# Mutations in a nanobody directed at a Winslowiella DUF2622 protein

The target is a DUF2622 domain-containing protein from Winslowiella.

Target sequence: MANFTVRIELNQATYDDLERLHDLLLAAGYSNLIEDISGTRFYLPLKEYVLASNSSAQQVLKQVERIAASVRPDPKILVTEAVSRCWLLAER

Starting nanobody, numbered sequentially along the chain: QVQLVESGGGLAKPGGSLRLSCVATGTSIRLFILGWYRQAPGKDRELVAEIAIFDFTDYADSVKGRFTISRDDAKNAVYLQMSDLKSEDTAVYYCNIRRRTREGGEYVLYDYWGQGTRVTVSS

Computed backbone of the complex, before any changes:
């Protein structure tokens, strides 16, 4: 089980495009919330999502590309397998 | 009013196969993450496999290469094909569907479980 952070940018996206991307990412198990050890949840910055998965980073990249490309062509995607994460974010 | 009905469990010999089925009523499964979990006596429930939109799958290491999860949205069903069964696969298997969505500006988690189907692998 590995923890991934995913950053996604769509070219020339409308607000409706971004909302659809968000809904599809949630349906695929991604979250725009990050949780600390006590279970408190925080909103990630815009364009960022997290996933805990047994998949490899390359598999996560292919999945996110299929989701994002279904909304707008030629998405920019970065997948990072996290060793540790620290943050200063708004509590949900 | 959402109900999940598992079937296909039973007795198998080591090396054998079983196919589990789970049919949902009361909701469409299309945007849900669908999964199979199992619980052996005296152990915690553990993830076996899950499948999401676009047939994205994730498997527990202990079942990779032996089990295959699949879905049929038209039949509102999720399946687990179990092959090369081992005694350690003996457990009650539970179907799960879950969905995180937004309602009224707040995130809502829908999470539904079946009652389970028993799988026993013994010589």
């Amino acid at each position: 089980m590995a923890n991934f952070t995913v950053r996604i940018e769509l070219n020339q996206a409308t607000y409706d495009d971004l909302e659809r991307l968000h809904d599809l990412l949630l349906a695929a198990g991604y979250s725009n919330l990050i949780e600390d050890i006590s279970g408190t949840r925080f909103y990630l910055p815009l364009k960022e999502y997290v996933l805990a998965s047994n998949s490899s980073a390359q598999q996560v990249l292919k999945q996110v590309e299929r989701i994002a490309a279904s909304v707008r062509p030629d998405p920019k995607i970065l997948v990072t397998e996290a060793v540790s994460r620290c943050w200063l974010l708004a509590e949900r | 009013q959402v109900q999940l009905v598992e079937s296909g469990g039973g007795l198998a010999k080591p090396g054998g196969s079983l196919r589990l089925s789970c049919v949902a009523t009361g909701t469409s499964i299309r945007l849900f993450i669908l999964g199979w979990y199992r619980q052996a006596p005296g152990k915690d429930r553990e993830l076996v496999a899950e499948i999401a939109i676009f047939d994205f799958t994730d498997y527990a290491d202990s079942v990779k290469g032996r089990f295959t999860i699949s879905r049929d949205d038209a039949k509102n069903a999720v399946y687990l094909q179990m092959s090369d069964l081992k005694s350690e696969d003996t457990a009650v298997y539970y179907c799960n569907i879950r969905r995180r969505t937004r309602e009224g500006g707040e995130y809502v988690l829908y999470d539904y479980w079946g009652q389970g189907t028993r799988v026993t692998v013994s010589s």

All structures and binding outcomes here are computed predictions, not experimental measurements.

## 1. L31M, F54Y, F56Y and R102K

If L31M, F54Y, F56Y and R102K are introduced into the binder, binding is predicted to weaken. Originally, binder L31 rests on target A27, both phenylalanines lie against target R66 and I67, and binder R102 forms salt bridges with target E19 and D23. Added hydroxyls may suit the phenylalanine site poorly, but the variant cannot be placed reliably and no mutation is isolated. The starting nanobody remains the working design.

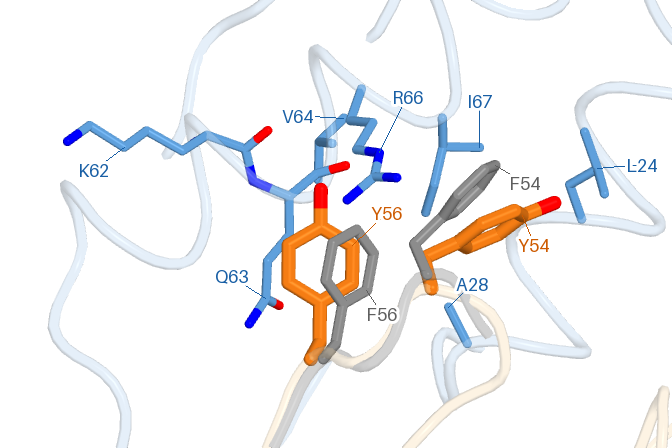
F54Y and F56Y are overlaid on the earlier pose near target R66 and I67, with old side chains gray, new ones orange and target residues blue. Dashes in these pictures mark polar contacts in a single prediction; some don't hold up in repeat predictions, and the text doesn't count them.

## 2. G105V

For the G105V variant, the modelled interface binds about as well as before. Glycine at this CDR3 position has no steady contact, and valine only grazes target Y43, apparently too lightly to matter. The mutation is not kept.

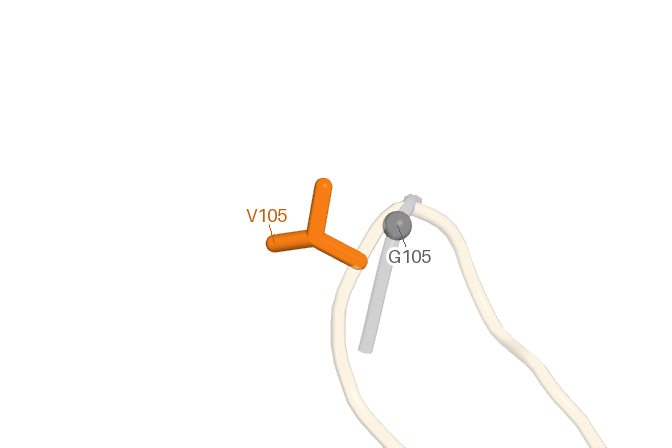
G105V is shown with no target residue near enough to draw.

## 3. I33S and A52M

With I33S and A52M in place, predicted binding falls. Binder I33 in CDR1 and A52 in CDR2 sit against target G29 and A28, respectively. Serine may lose nonpolar contact and methionine may crowd a close fit, although no dependable pose confirms either idea. Both are discarded.

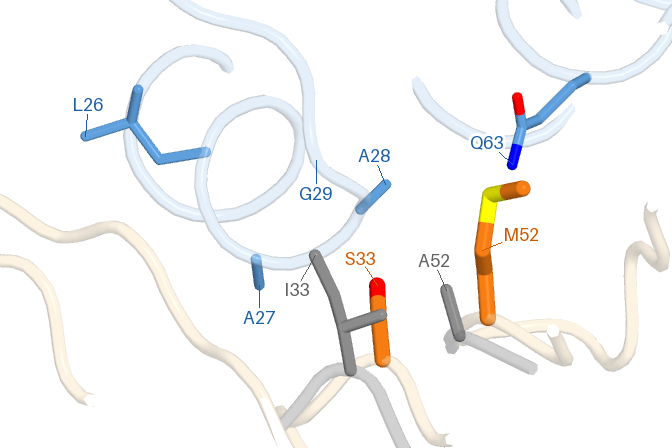
I33S and A52M appear beside target A27, A28 and G29.

## 4. A52F, I53W, E106Q and Y107D

After A52F, I53W, E106Q and Y107D, the computed affinity is lower. Binder A52 and I53 originally meet target A28, with I53 also covering L24 and A27, where large rings may not fit. Binder E106 only brushes target R92, whereas Y107D removes a ring lying against target H22 and L26. The new contacts are uncertain, and the working design stands.

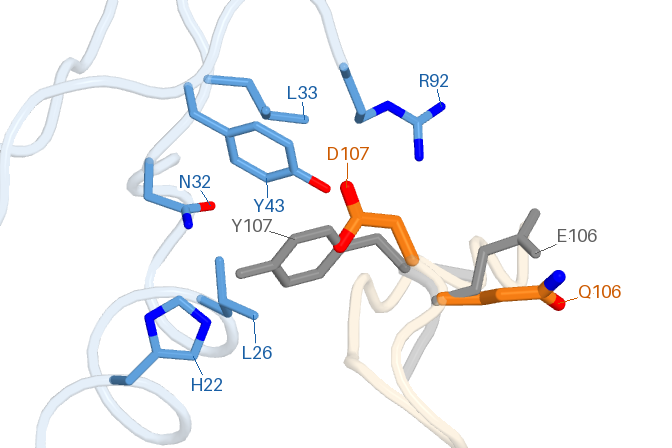
Y107D and E106Q are overlaid on the earlier pose near target H22, N32 and R92.

## 5. F32W and D58N

The F32W and D58N form of the binder is predicted to grip the target less tightly. Binder F32 has no steady contact, but D58 in CDR2 hydrogen-bonds to target S53 and N54. Asparagine removes the charge and replaces an acceptor with a donor, possibly disturbing those bonds. No reliable pose emerges, and neither mutation is retained.

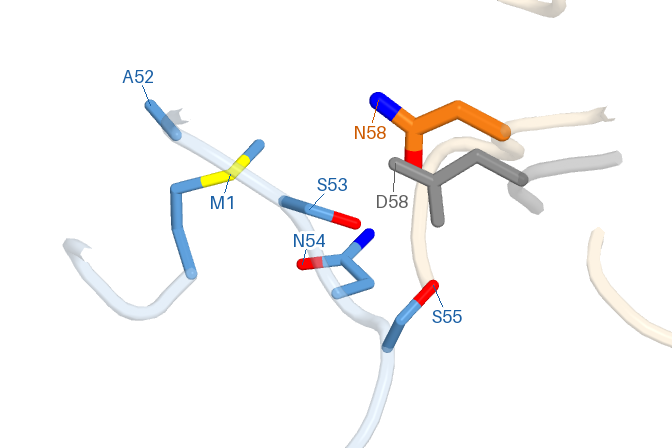
D58N is shown beside target S53 and N54.

## 6. D58N and Y107N

If D58N and Y107N are introduced, binding is expected to weaken. Binder Y107 hydrogen-bonds to target H22 and N32, and the shorter asparagine may be unable to reach them. With D58N also present and the pose unresolved, the cause stays open. The pair is dropped.

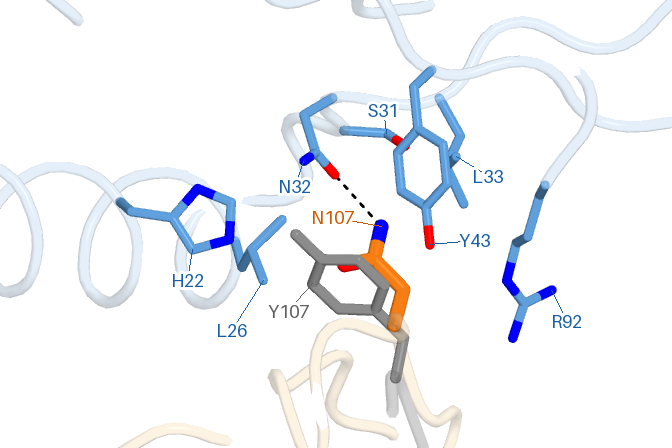
Y107N appears among target H22, L26 and N32.

## 7. I33T, D58R, R100S and Y107W

For the I33T, D58R, R100S and Y107W variant, the modelled interface binds worse. R100S removes a positive charge near target R41, which could help. However, the other mutations shrink the side chain on target G29, reverse the charge beside target N54 and remove the tyrosine hydroxyl. Their effects cannot be separated, the placement is uncertain, and none is kept.

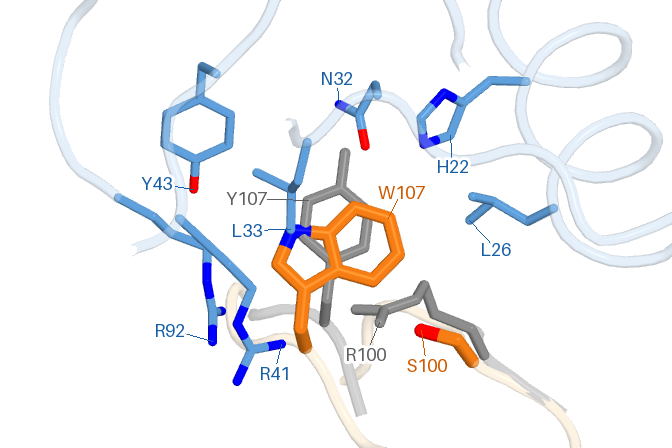
Y107W and R100S are overlaid on the earlier pose near target H22, N32 and R41.

## 8. D58N and Y107F

With D58N and Y107F in place, predicted binding falls. Phenylalanine preserves the ring but lacks a hydroxyl for target H22 and N32, and no trustworthy pose results. Every variant containing D58N fares worse, which casts suspicion on it without isolating it. The working design is unchanged.

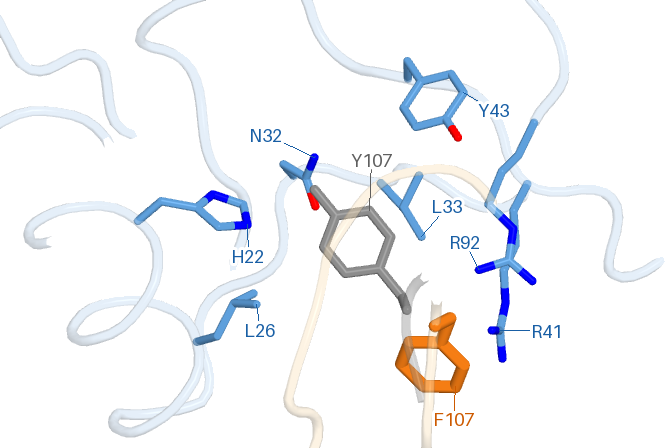
Y107F is drawn with target H22, L26 and N32.

## 9. L31M, R102S, E103R and G105V

After L31M, R102S, E103R and G105V, the computed affinity is higher. The longer binder M31 reaches target L24 as well as A27. Binder S102 trades the salt bridges to target E19 and D23 for a hydrogen bond to H22, while position 103 has no steady contact before or after. The backbone of binder V105 now hydrogen-bonds to target Y43, and binder Y107 leaves target H22 and gains L33.

Because G105V alone changes little, the gain may reflect a joint resettling of CDR3, the added methionine contact, or both. This variant becomes the working design.

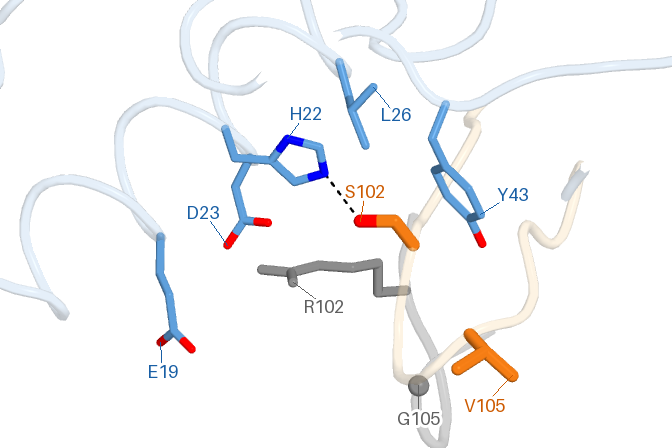
R102S and G105V are shown with target E19, H22, D23 and Y43.

## 10. F56Y and S102F

The F56Y and S102F form is predicted to grip the target far less tightly. Binder F56 nestles among target A28, Q63, R66 and I67, where a hydroxyl may be unwelcome. S102F replaces the small hydrogen-bonding partner of target H22 with a bulky ring. The variant has no dependable placement and is set aside.

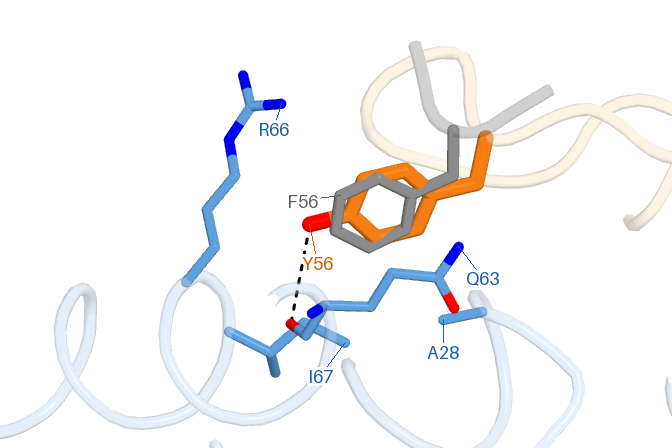
F56Y appears among target A28, Q63, R66 and I67.

## 11. R100V

If R100V is introduced, binding is predicted to improve greatly. Binder R100 only skims target L26 and S31, and valine only skims L26, so direct contacts do not explain the gain. In the starting design, this arginine lies near target R41, which suggests relief of charge repulsion. Any similar benefit from R100S in variant 7 may be masked by its companion mutations. R100V joins the working design.

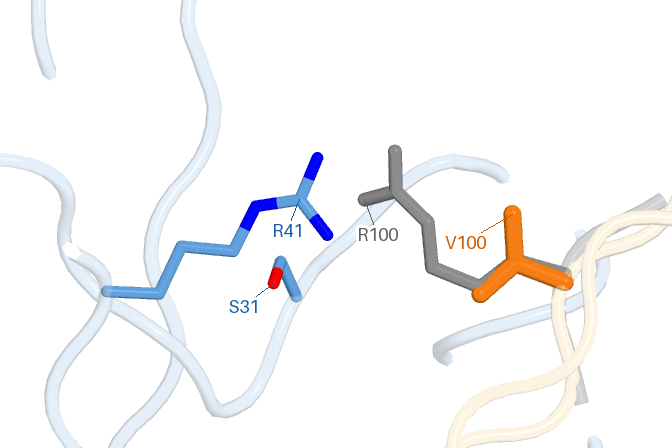
R100V is shown near target S31 and R41.

## 12. F32Y and L109Y

For the F32Y and L109Y variant, the modelled interface binds better. Binder position 32 has no steady contact with either ring. L109 also has none, but Y109 hydrogen-bonds to target R41, giving that arginine an uncharged polar partner.

Elsewhere, binder Y107 gains a hydrogen bond to target N32 and contact with Y43. Binder S102 bonds to target H22 through its side chain instead of its backbone, and binder M31 loses a contact with target D23. L109Y is the likelier contributor, though it is not tested alone. Both mutations are carried forward.

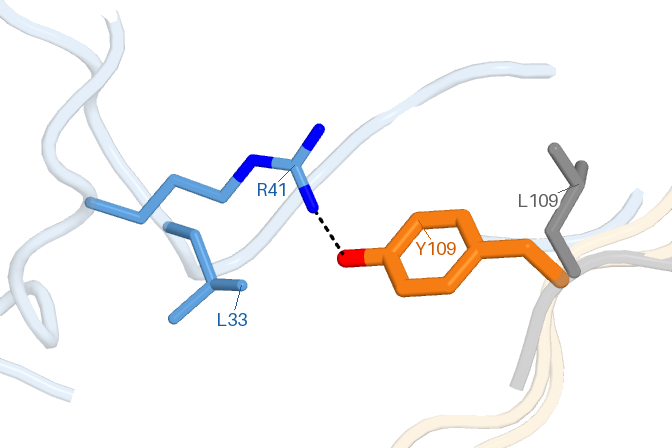
L109Y is drawn beside target L33 and R41.

## 13. F56Y

With F56Y in place, predicted binding falls. The tyrosine keeps contact with target Q63 and I67 and adds a hydrogen bond to the Q63 backbone, but loses target A28 and R66. Satisfying the hydroxyl seemingly costs more in packing than it returns, even with binder R103 newly touching target E19. The working design keeps F56.

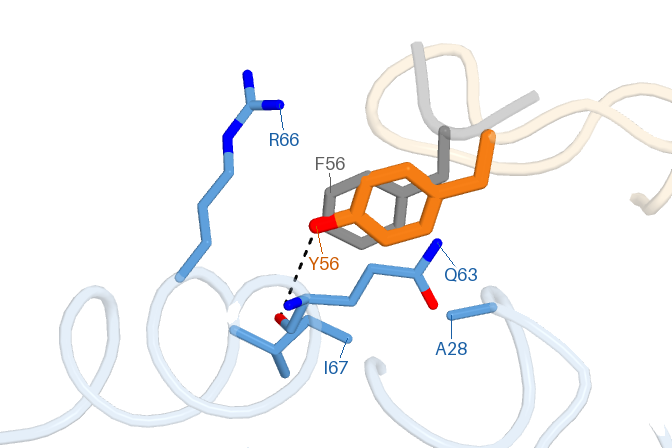
F56Y is shown against target A28, Q63, R66 and I67.

## 14. F56H and D58Y

After F56H and D58Y, the expected affinity is much lower. Histidine offers a smaller, more polar ring to target A28 and I67, while tyrosine adds bulk where binder D58 rests on target N54. Either could unsettle CDR2, but the new arrangement is unresolved. Neither is adopted.

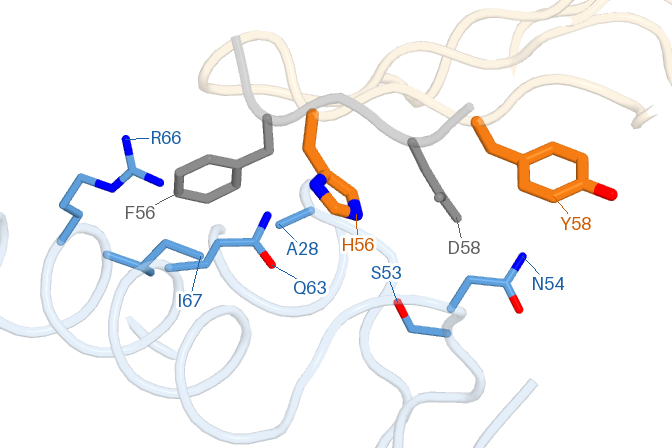
F56H and D58Y appear with target A28, N54, Q63 and I67.

## 15. Y107H

The Y107H form is predicted to grip the target less tightly. Histidine preserves the hydrogen bond to target N32 and the contact with L33, but loses target Y43 and R92. The larger tyrosine ring therefore seems to contribute beyond hydrogen bonding, and it stays in the working design.

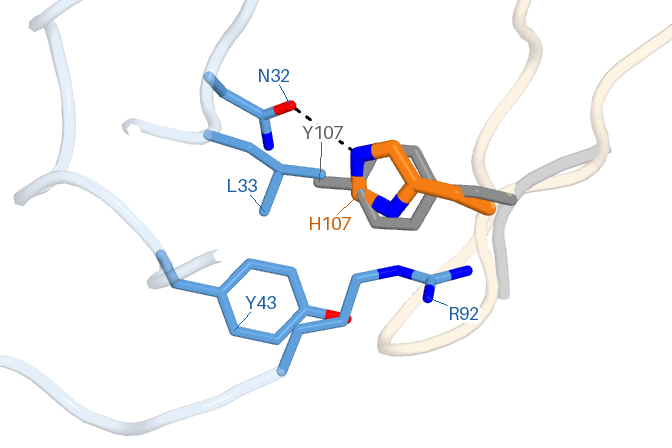
Y107H is drawn among target N32, L33, Y43 and R92.

## 16. I33E, V105D, Y107L and Y109R

If I33E, V105D, Y107L and Y109R are introduced, binding is predicted to weaken sharply. Acids replace binder I33, which grazes target A27 to G29, and binder V105, which rests on target Y43. Leucine cannot supply a side-chain hydrogen bond to target N32, and binder R109 could repel target R41. Without a reliable pose these remain possible causes, and the variant is discarded.

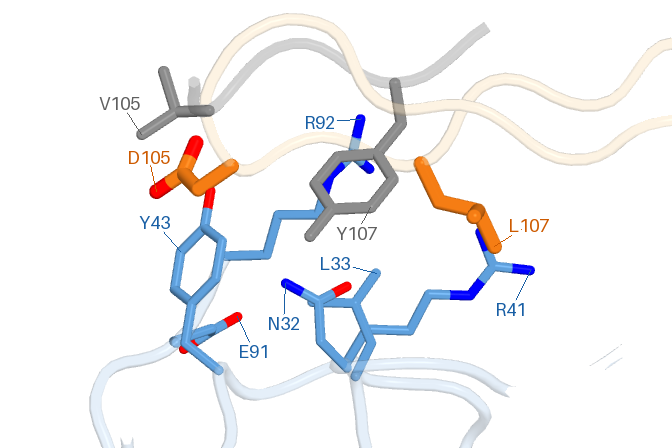
Y107L and V105D are overlaid on the earlier pose near target N32, L33, Y43 and R92.

## The final design and what the target favors

The best design overall is variant 12, which carries L31M, F32Y, R100V, R102S, E103R, G105V and L109Y. It is predicted to bind far better than the starting nanobody, with moderate confidence in the modelled interface.

Final sequence: QVQLVESGGGLAKPGGSLRLSCVATGTSIRMYILGWYRQAPGKDRELVAEIAIFDFTDYADSVKGRFTISRDDAKNAVYLQMSDLKSEDTAVYYCNIRRVTSRGVEYVYYDYWGQGTRVTVSS

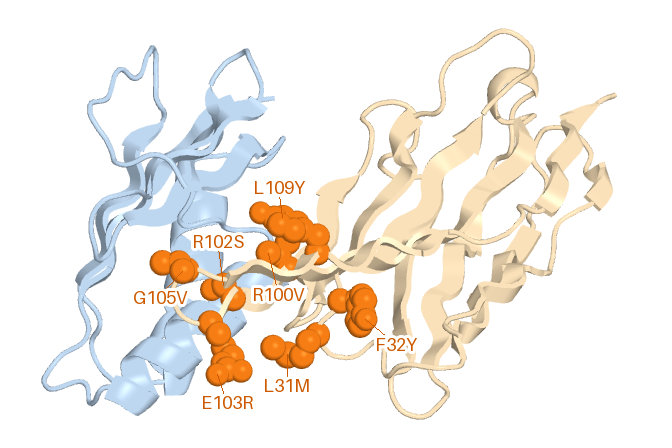
The final complex shows the target in pale blue, the binder in pale orange and the mutated side chains as orange spheres.

The predictions favor nonpolar side chains against the target's helices: binder M31 and I53 around target A27, and binder F54 and F56 on target R66 and I67. Binder D58 is best retained beside target N54, although its replacements are never tested alone.

In CDR3, they favor uncharged contacts: valine at 100, a small polar S102 for target H22, V105 against target Y43, and tyrosines at 107 and 109 that hydrogen-bond to target N32 and R41, respectively. The clearest choices to avoid are arginine at binder position 100, tyrosine at 56 and histidine at 107. Combined mutations also argue, less firmly, against extra bulk at 52, 53 and 102 and charges at 33, 105 and 109.